User: The target is a DUF3168 domain-containing protein from Gemmata: MPAPANWGEALAQRLLNDTAVGALVGTKVYPSKPTQDTTGAYVVYFRAGGADVTTLGARSALQPHDVRVECYADTQADADALLVAVVTALCGNKATGVAPWRDRANGVQGCFTQGDGDELVTDDAQPRQVSGQTFRLFFKPPT

The starting design is a 92-residue minibinder: SKEEKELVEKKARKQIEVLKEVDKLYEEDKDDPDAKVIVEFVYEIFKIIYKNLESGKPISAEDLDNKLYSAYDVFKEYYPELAEKIKKIMNL

The two are predicted to dock like this:
């Protein structure tokens, strides 16, 4: 695969290449919005606000990005399970021994869940259930 | 569950102590601007957890353990001696 030019490409490539996420959504990983006719489970991701960029003048191209990932499915249980797969793909899982995502060659120097689990949202008025998480992704663009 | 709460609090407090050590070492021997970005923004994550503990807000033990695991993995590259302290915390 080509080296990611930005944090969004890095994140999408990681999720698309993850076996557990892929088993749940296939290729349905979208920036901001799904395609018009999307069915089944899918993931959207987008830049959350909030990262303080003032330290970026400190001689490093490594940037922290606050990124929101939302997992959609037909049931809340399926949305929650998809989010577990996403969190594992990006941050690892100590209990199961899955290593955290690091890919220095492609500029990814770490990814952390950020905020508390209270950012997970469900809404009975929605036709599709959602579970979400904000991450802090440390990404260094290619030079 | 009382035992779980006490363990979570112990891990969070110890992790803050480790991050204060990293800040101190970085100030004395800093030569890596990537390390500065990592330290500052990882410390911010754990300060939020500590603030939530002080306010009585519930903290997920699993979430804390995964954050410690991620921090250990990242800090192995920059501060291996302190990464070993993080490893001990996550294995309490």
């Amino acid at each position: 695969m080509p080296a990611p030019a930005n944090w969004g490409e890095a994140l999408a490539q990681r999720l698309l290449n993850d076996t557990a996420v892929g088993a749940l959504v296939g290729t349905k990983v979208y920036p901001s919005k799904p395609t018009q006719d999307t069915t089944g489970a899918y993931v959207v991701y987008f830049r959350a606000g909030g990262a303080d960029v003032t330290t970026l003048g400190a001689r490093s191209a490594l940037q922290p990005h606050d990124v929101r990932v939302e997992c959609y499915a037909d049931t809340q249980a399926d949305a929650d399970a998809l989010l577990v797969a996403v969190v594992t793909a990006l941050c690892g899982n100590k209990a199961t021994g899955v290593a955290p995502w690091r890919d220095r060659a492609n500029g990814v120097q770490g990814c952390f869940t950020q905020g508390d689990g209270d950012e997970l949202v469900t809404d009975d008025a929605q036709p599709r259930q959602v579970s979400g998480q904000t991450f802090r992704l440390f990404f260094k663009p290619p030079t | 569950s009382k035992e779980e709460k006490e363990l979570v609090e112990k891990k969070a407090r110890k992790q803050i102590e480790v991050l204060k050590e990293v800040d101190k070492l970085y100030e004395e021997d800093k030569d890596d601007p990537d390390a500065k970005v990592i330290v500052e923004f990882v410390y911010e994550i754990f300060k939020i957890i500590y603030k939530n503990l002080e306010s009585g807000k519930p903290i997920s033990a699993e979430d804390l353990d995964n954050k410690l695991y991620s921090a250990y993995d990242v800090f192995k590259e920059y501060y291996p001696e302190l990464a070993e302290k993080i490893k001990k915390i996550m294995n309490l």

Where do they meet?

Reply: Mainly along binder helices 2 and 3. They cover a hydrophobic patch formed by the target's L62, F112 and F138, bordered by its positively charged K94, R102, R104, R136 and K140. All structures and binding outcomes here are computed, not measured.

User: The starting design is our first reference. Its K24 has no steady target contact, while Y69 rests against target N93, K94 and P100. With K24E and Y69L, is binding tightened or loosened?

Reply: Loosened greatly, by the prediction. L69 keeps those neighbours, but the binder shifts and its E44 loses a salt bridge to target R136. Leucine may replace the broad ring poorly, though K24E could also contribute.

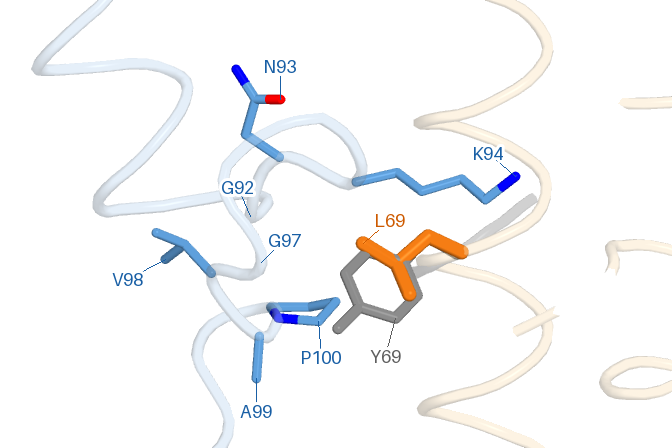
Y69L beside target N93, K94 and P100, with the old side chain gray, the new one orange and target residues blue. Dashes in these pictures mark polar contacts in a single prediction; the text counts only contacts that most of the models share.

User: Binder Y69 lies on that target loop, V74 touches target F112, and Y78 hydrogen-bonds to target Q109. How would a design carrying Y69K, V74L and Y78K fare?

Reply: Likely far worse than the reference, with no reliable placement. Swapping two aromatic rings for lysines may sacrifice packing while bringing positive charge to an already positive surface.

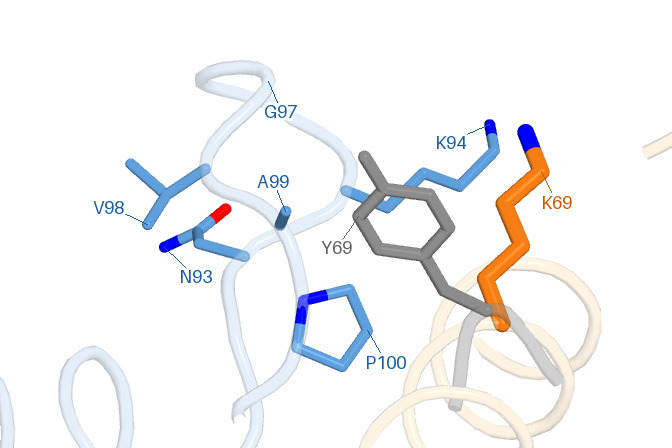
Y69K laid onto the earlier pose, near target N93, K94 and P100.

User: Binder D73 touches target P100 and pairs with R102, while binder E77 pairs with target R102 and R104. What is the expected affinity change for D73N with E77R?

Reply: A large decrease, and the binding mode becomes uncertain. Both acids disappear, and the new arginine plausibly repels the target's arginines.

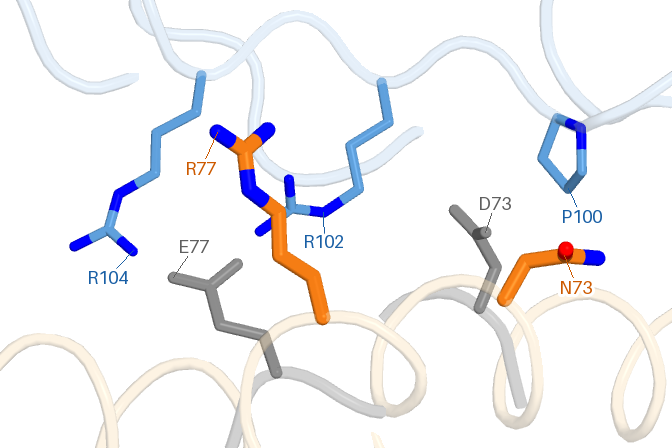
E77R and D73N near target P100, R102 and R104.

User: Binder F41 sits against target P64, R136 and F138, while D73 and E77 form those salt bridges. Is the binder worse after F41W, D73P and E77Y?

Reply: Yes, it is predicted to bind worse. W41 additionally reaches target L56 and Y77 hydrogen-bonds to target R104, but P73 makes little contact. The lost salt bridges, or proline straining helix 3, may outweigh the added packing.

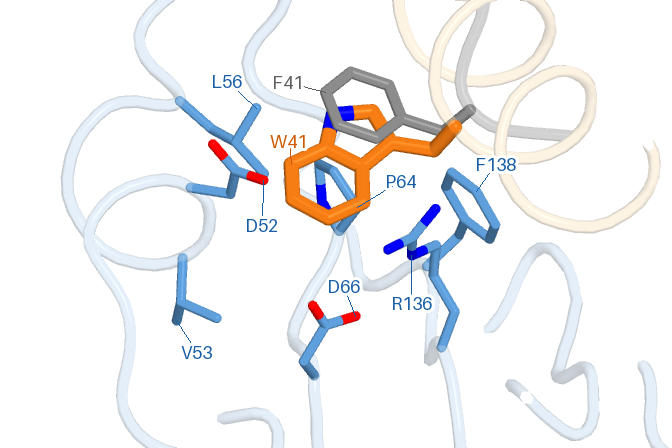
F41W among target L56, P64, R136 and F138.

User: Next to F41 and its contacts, binder V42 touches target F112 and F138. Binder N66 hydrogen-bonds to the target's K94 backbone. Do F41D, V42E and N66Q tighten or loosen binding?

Reply: They loosen it sharply in the model, and the binder shifts. D41 pairs with target R136, E42 keeps only target F112, and Q66 bonds to the target's C91 backbone. Placing acids on a hydrophobic patch is probably costly.

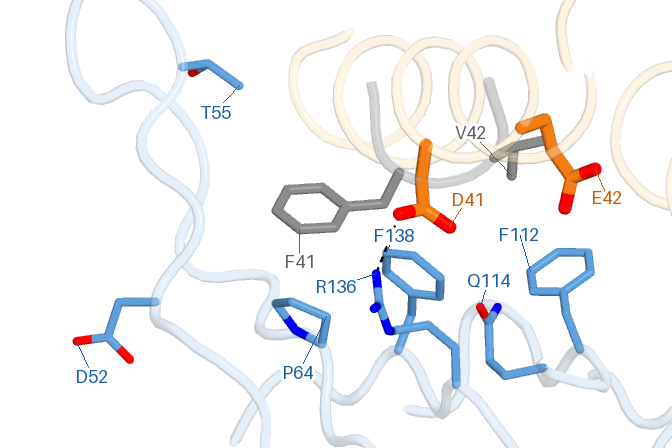
F41D and V42E near target F112, R136 and F138.

User: Binder I45 leans on target F112 and R136, and D73 meets target P100 and R102. Were the binder to carry I45F and D73I, how would it fare?

Reply: Likely much worse than the reference. No dependable complex emerges. The larger ring might crowd the interface, but its effect cannot be separated from that of D73I.

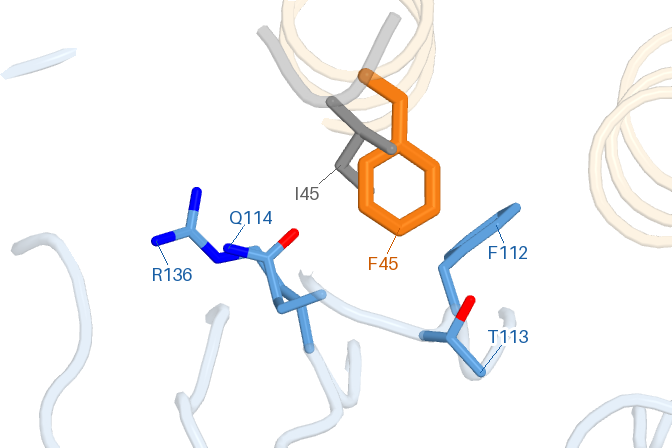
I45F beside target F112, T113 and R136.

User: Binder D73 pairs with target R102, and M90, in helix 4, contacts target K94. What affinity change is expected from D73E and M90K?

Reply: A steep decrease, with the binder's position unresolved. K90 may repel target K94, and glutamate, despite preserving the charge, may be too long at binder position 73.

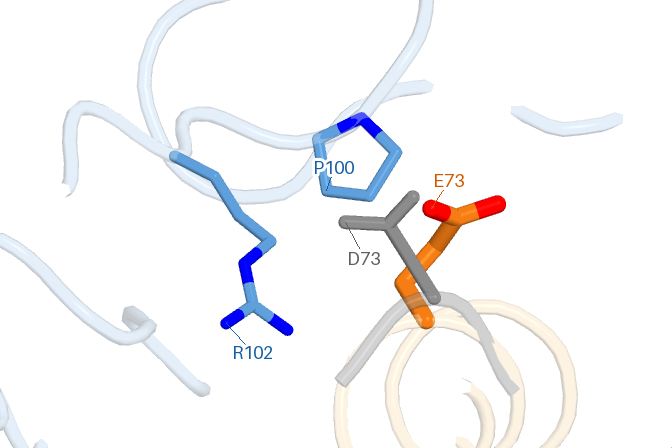
D73E beside target P100 and R102.

User: Back to I45, on target F112 and R136, and D73, on target P100 and R102. Is the binder worse after I45E and D73S?

Reply: No, it is predicted to bind better, and this design becomes the reference. E45 only grazes target F112 and T113, while S73 keeps target P100 without the salt bridge, which thus appears dispensable. Binder I38 gains target Q109 and F112, perhaps offsetting lost polar bonds to target R136. Neither substitution can take sole credit.

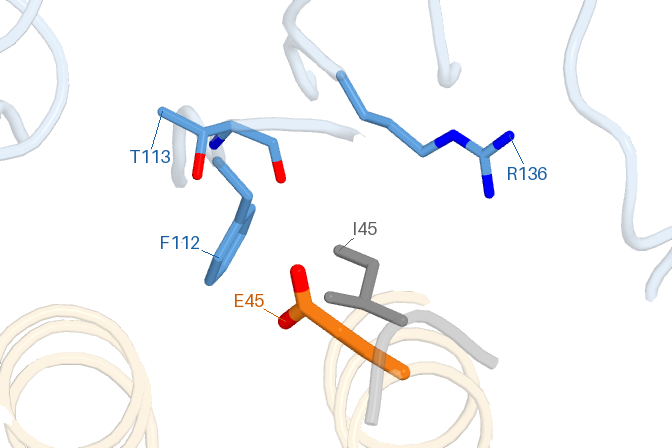
I45E near target F112, T113 and R136.

User: Binder I38 now nestles among target L62, Q109, F112 and F138, and F41 touches target R136 and F138. With I38Y and F41K, is binding tightened or loosened?

Reply: Much loosened, the prediction suggests, and no clear arrangement remains. Tyrosine may be too bulky for that space, while lysine puts a positive charge near target R136.

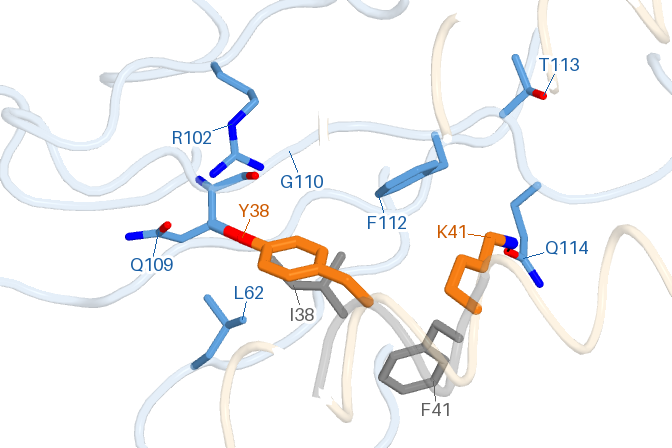
I38Y and F41K with target L62, Q109 and F112.

User: Binder D32 and A35 lack steady target contacts, while Y69 covers target N93, K94, A99 and P100. How would D32N, A35Y and Y69L fare?

Reply: Likely far worse than the reference. N32 and Y35 stay uninvolved, L69 still touches the loop, and binder K67 loses its bond to the target's T113 backbone. This second setback involving Y69L suggests the ring matters, though neither design isolates it.

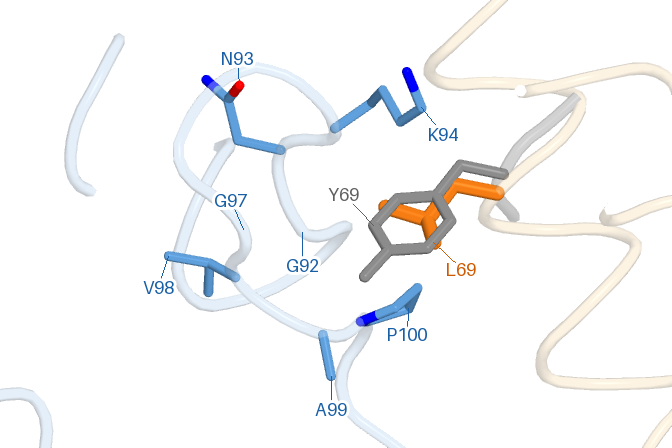
Y69L against target G92, N93, K94 and P100.

User: Binder F41 contacts target R136 and F138, and M90 touches target K94. What is the expected affinity change for F41D with M90E?

Reply: A decrease, even though D41 forms a salt bridge with target R136 and E90 forms one with target K94. Charge pairs may not repay the loss of hydrophobic side chains, since charged groups must shed water to meet.

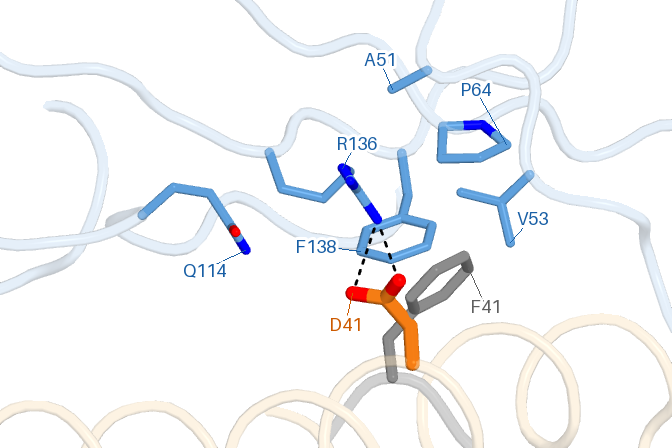
F41D near target P64, R136 and F138.

User: Binder V37 touches target L62 and F138, N66 bonds to the target's K94 backbone, and E77 pairs with target R102 and R104. Is the binder worse after V37I, N66H and E77D?

Reply: No, modelled binding improves, and all three join I45E and D73S in the new reference. I37 touches target L62, H66 settles against target V87 and T113, and the shorter D77 keeps both salt bridges. Binder E45 also now pairs with target R136. The new packing and pairing may help, but individual contributions are unclear.

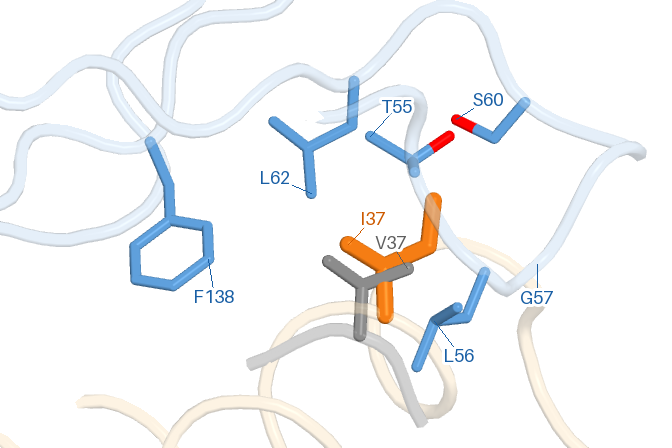
V37I near target L56, L62 and F138.

User: Binder E62 lies near the like-charged target D116, Y69 spans the target loop and bonds to its V98 backbone, and N91 hydrogen-bonds to target K94. Do E62K, Y69S and N91W tighten or loosen binding?

Reply: They are predicted to loosen it severely, leaving no trustworthy placement. Any relief of charge repulsion is probably outweighed by losing the tyrosine's broad contact or by adding a bulky tryptophan.

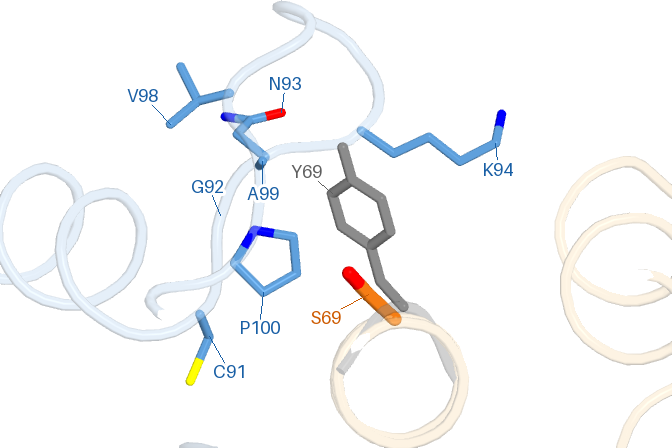
Y69S laid onto the earlier pose, beside target K94, V98 and P100.

User: Binder E40 only brushes target L56, and K67 bonds to the target's T113 backbone. Were the binder to carry E40V and K67D, how would it compare?

Reply: Likely much worse than the reference. V40 has no steady contact, D67 hydrogen-bonds to target T113, and binder E45 loses its salt bridge to target R136. Other hydrogen bonds come and go, so the contacts do not readily explain so large a drop.

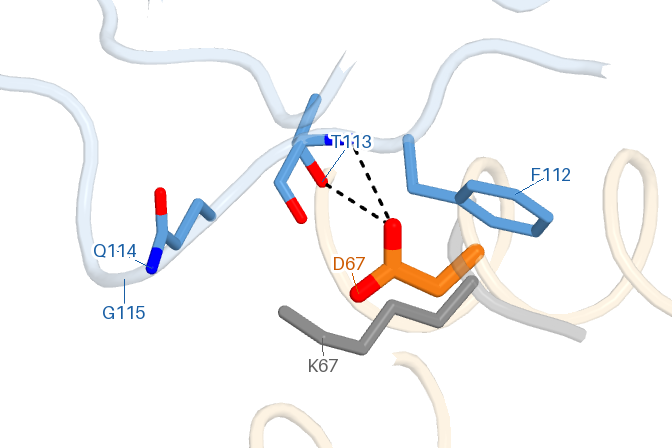
K67D beside target T113, Q114 and G115.

User: Binder D34 bonds to target S60 and K140, S70 to the target's C111 backbone, and Y78 to target R102 and Q109. What affinity change is expected from D34E, S70A and Y78W?

Reply: A large decrease. E34 keeps the salt bridge to target K140 but loses target S60. A70 still touches target F112 without the backbone bond, and W78 hardly reaches its partners. These conservative-looking substitutions each remove hydrogen bonding, which may explain the result.

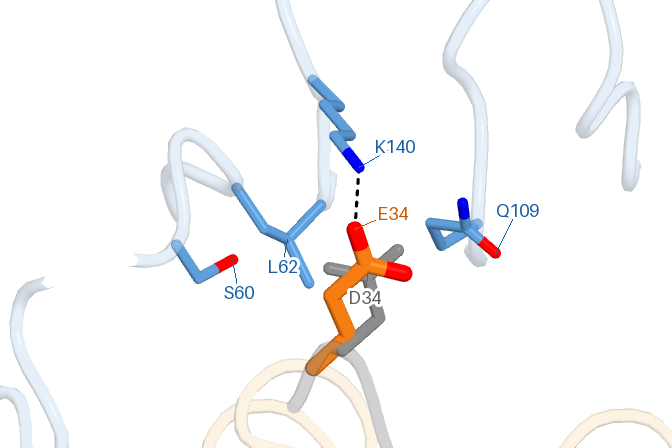
D34E near target S60, L62 and K140.

User: Binder S70 sits against target C111 and F112, and D77 pairs with target R102 and R104. Is the binder worse after S70N and D77L?

Reply: Yes, far worse in the prediction, with no settled binding mode. Leucine cannot pair with the arginines, and asparagine may not fit where serine does.

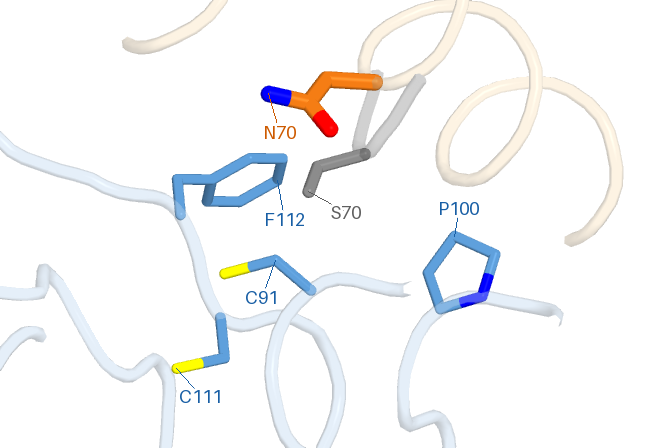
S70N among target C91, C111 and F112.

User: Binder K10 has no steady contact, H66 rests on target V87 and T113, and D77 engages target R102 and R104. With K10R, H66Q and D77E, is binding tightened or loosened?

Reply: Considerably loosened, going by the model. R10 stays uninvolved, E77 keeps both salt bridges, and Q66 trades the histidine's packing for a bond to the target's C91 backbone. That packing, or the shorter acid, may be important.

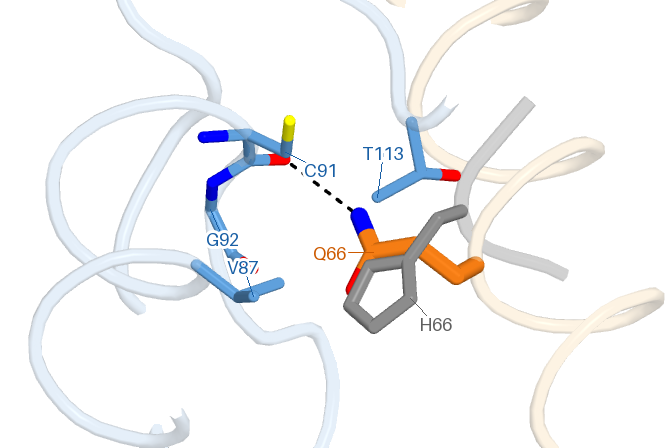
H66Q near target V87, C91 and T113.

User: Take H66 and D77 again, with the same partners, plus S70 on target C111 and F112. How would H66Q, S70H and D77E fare?

Reply: Likely far worse than the reference. Q66 bonds to the target backbone at G92 and K94, H70 contacts target C91, P100 and F112, and E77 retains its salt bridges. However, binder F41 loses target V53 and P64, and E45 loses target R136. The changes on helix 3 may unsettle helix 2.

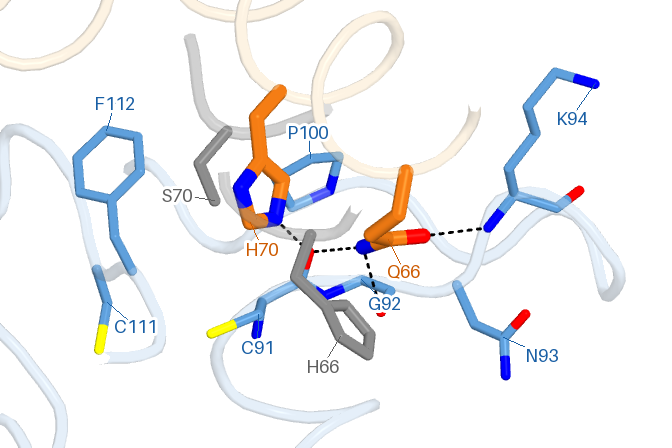
S70H and H66Q near target C91, G92, K94 and F112.

User: Binder D34 bonds to target S60 and K140, D63 to target T113 and G115, and N91 to target K94. What is the expected affinity change for D34P, D63F and N91F?

Reply: A large decrease, with no convincing complex. None of the new side chains can form those polar bonds, which probably help position the binder.

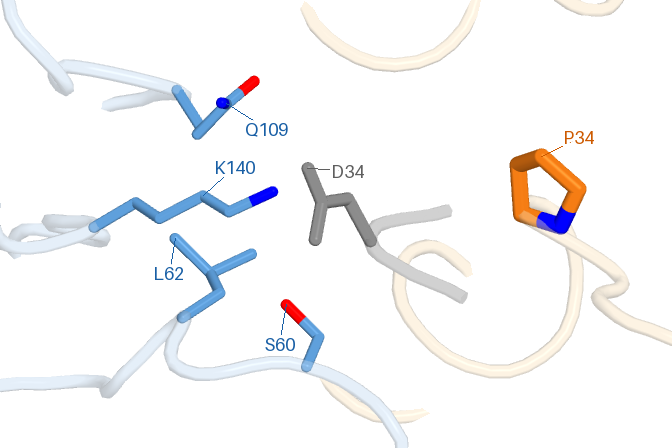
D34P laid onto the earlier pose, near target S60, L62 and K140.

User: Which design is best overall?

Reply: The one carrying V37I, I45E, N66H, D73S and E77D, which is predicted to bind far better than the start: SKEEKELVEKKARKQIEVLKEVDKLYEEDKDDPDAKIIVEFVYEEFKIIYKNLESGKPISAEDLDHKLYSAYSVFKDYYPELAEKIKKIMNL

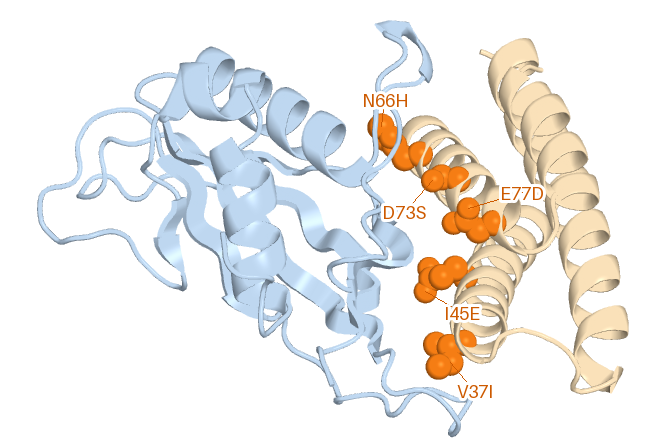
The final complex, with the target pale blue, the binder pale orange and side chains that differ from the start as orange spheres.

User: What does this target want from a binder?

Reply: The predictions favor a hydrophobic centre with acidic and hydrogen-bonding residues around it. Because the substitutions come in groups, preferences at single positions are inferences.

In the centre, binder I37, I38, F41, V42 and V74 cover target L62, F112 and F138. Rings are favored at binder position 41, at 69, where tyrosine lies along the target's loop from G92 to P100, and at 66, where histidine meets target V87 and T113. Small serines suit binder positions 70 and 73.

Around the edge, binder D34, E45 and D77 pair with target K140, R136 and the R102 and R104 pair, respectively. Binder D63, Y78 and N91 add hydrogen bonds.

The predictions disfavor positive charges facing the target's lysines and arginines, acids replacing binder F41 or V42, extra bulk at binder positions 38 and 70, and prolines in the contacting helices. They also caution against giving up an aromatic ring's packing merely to gain a salt bridge.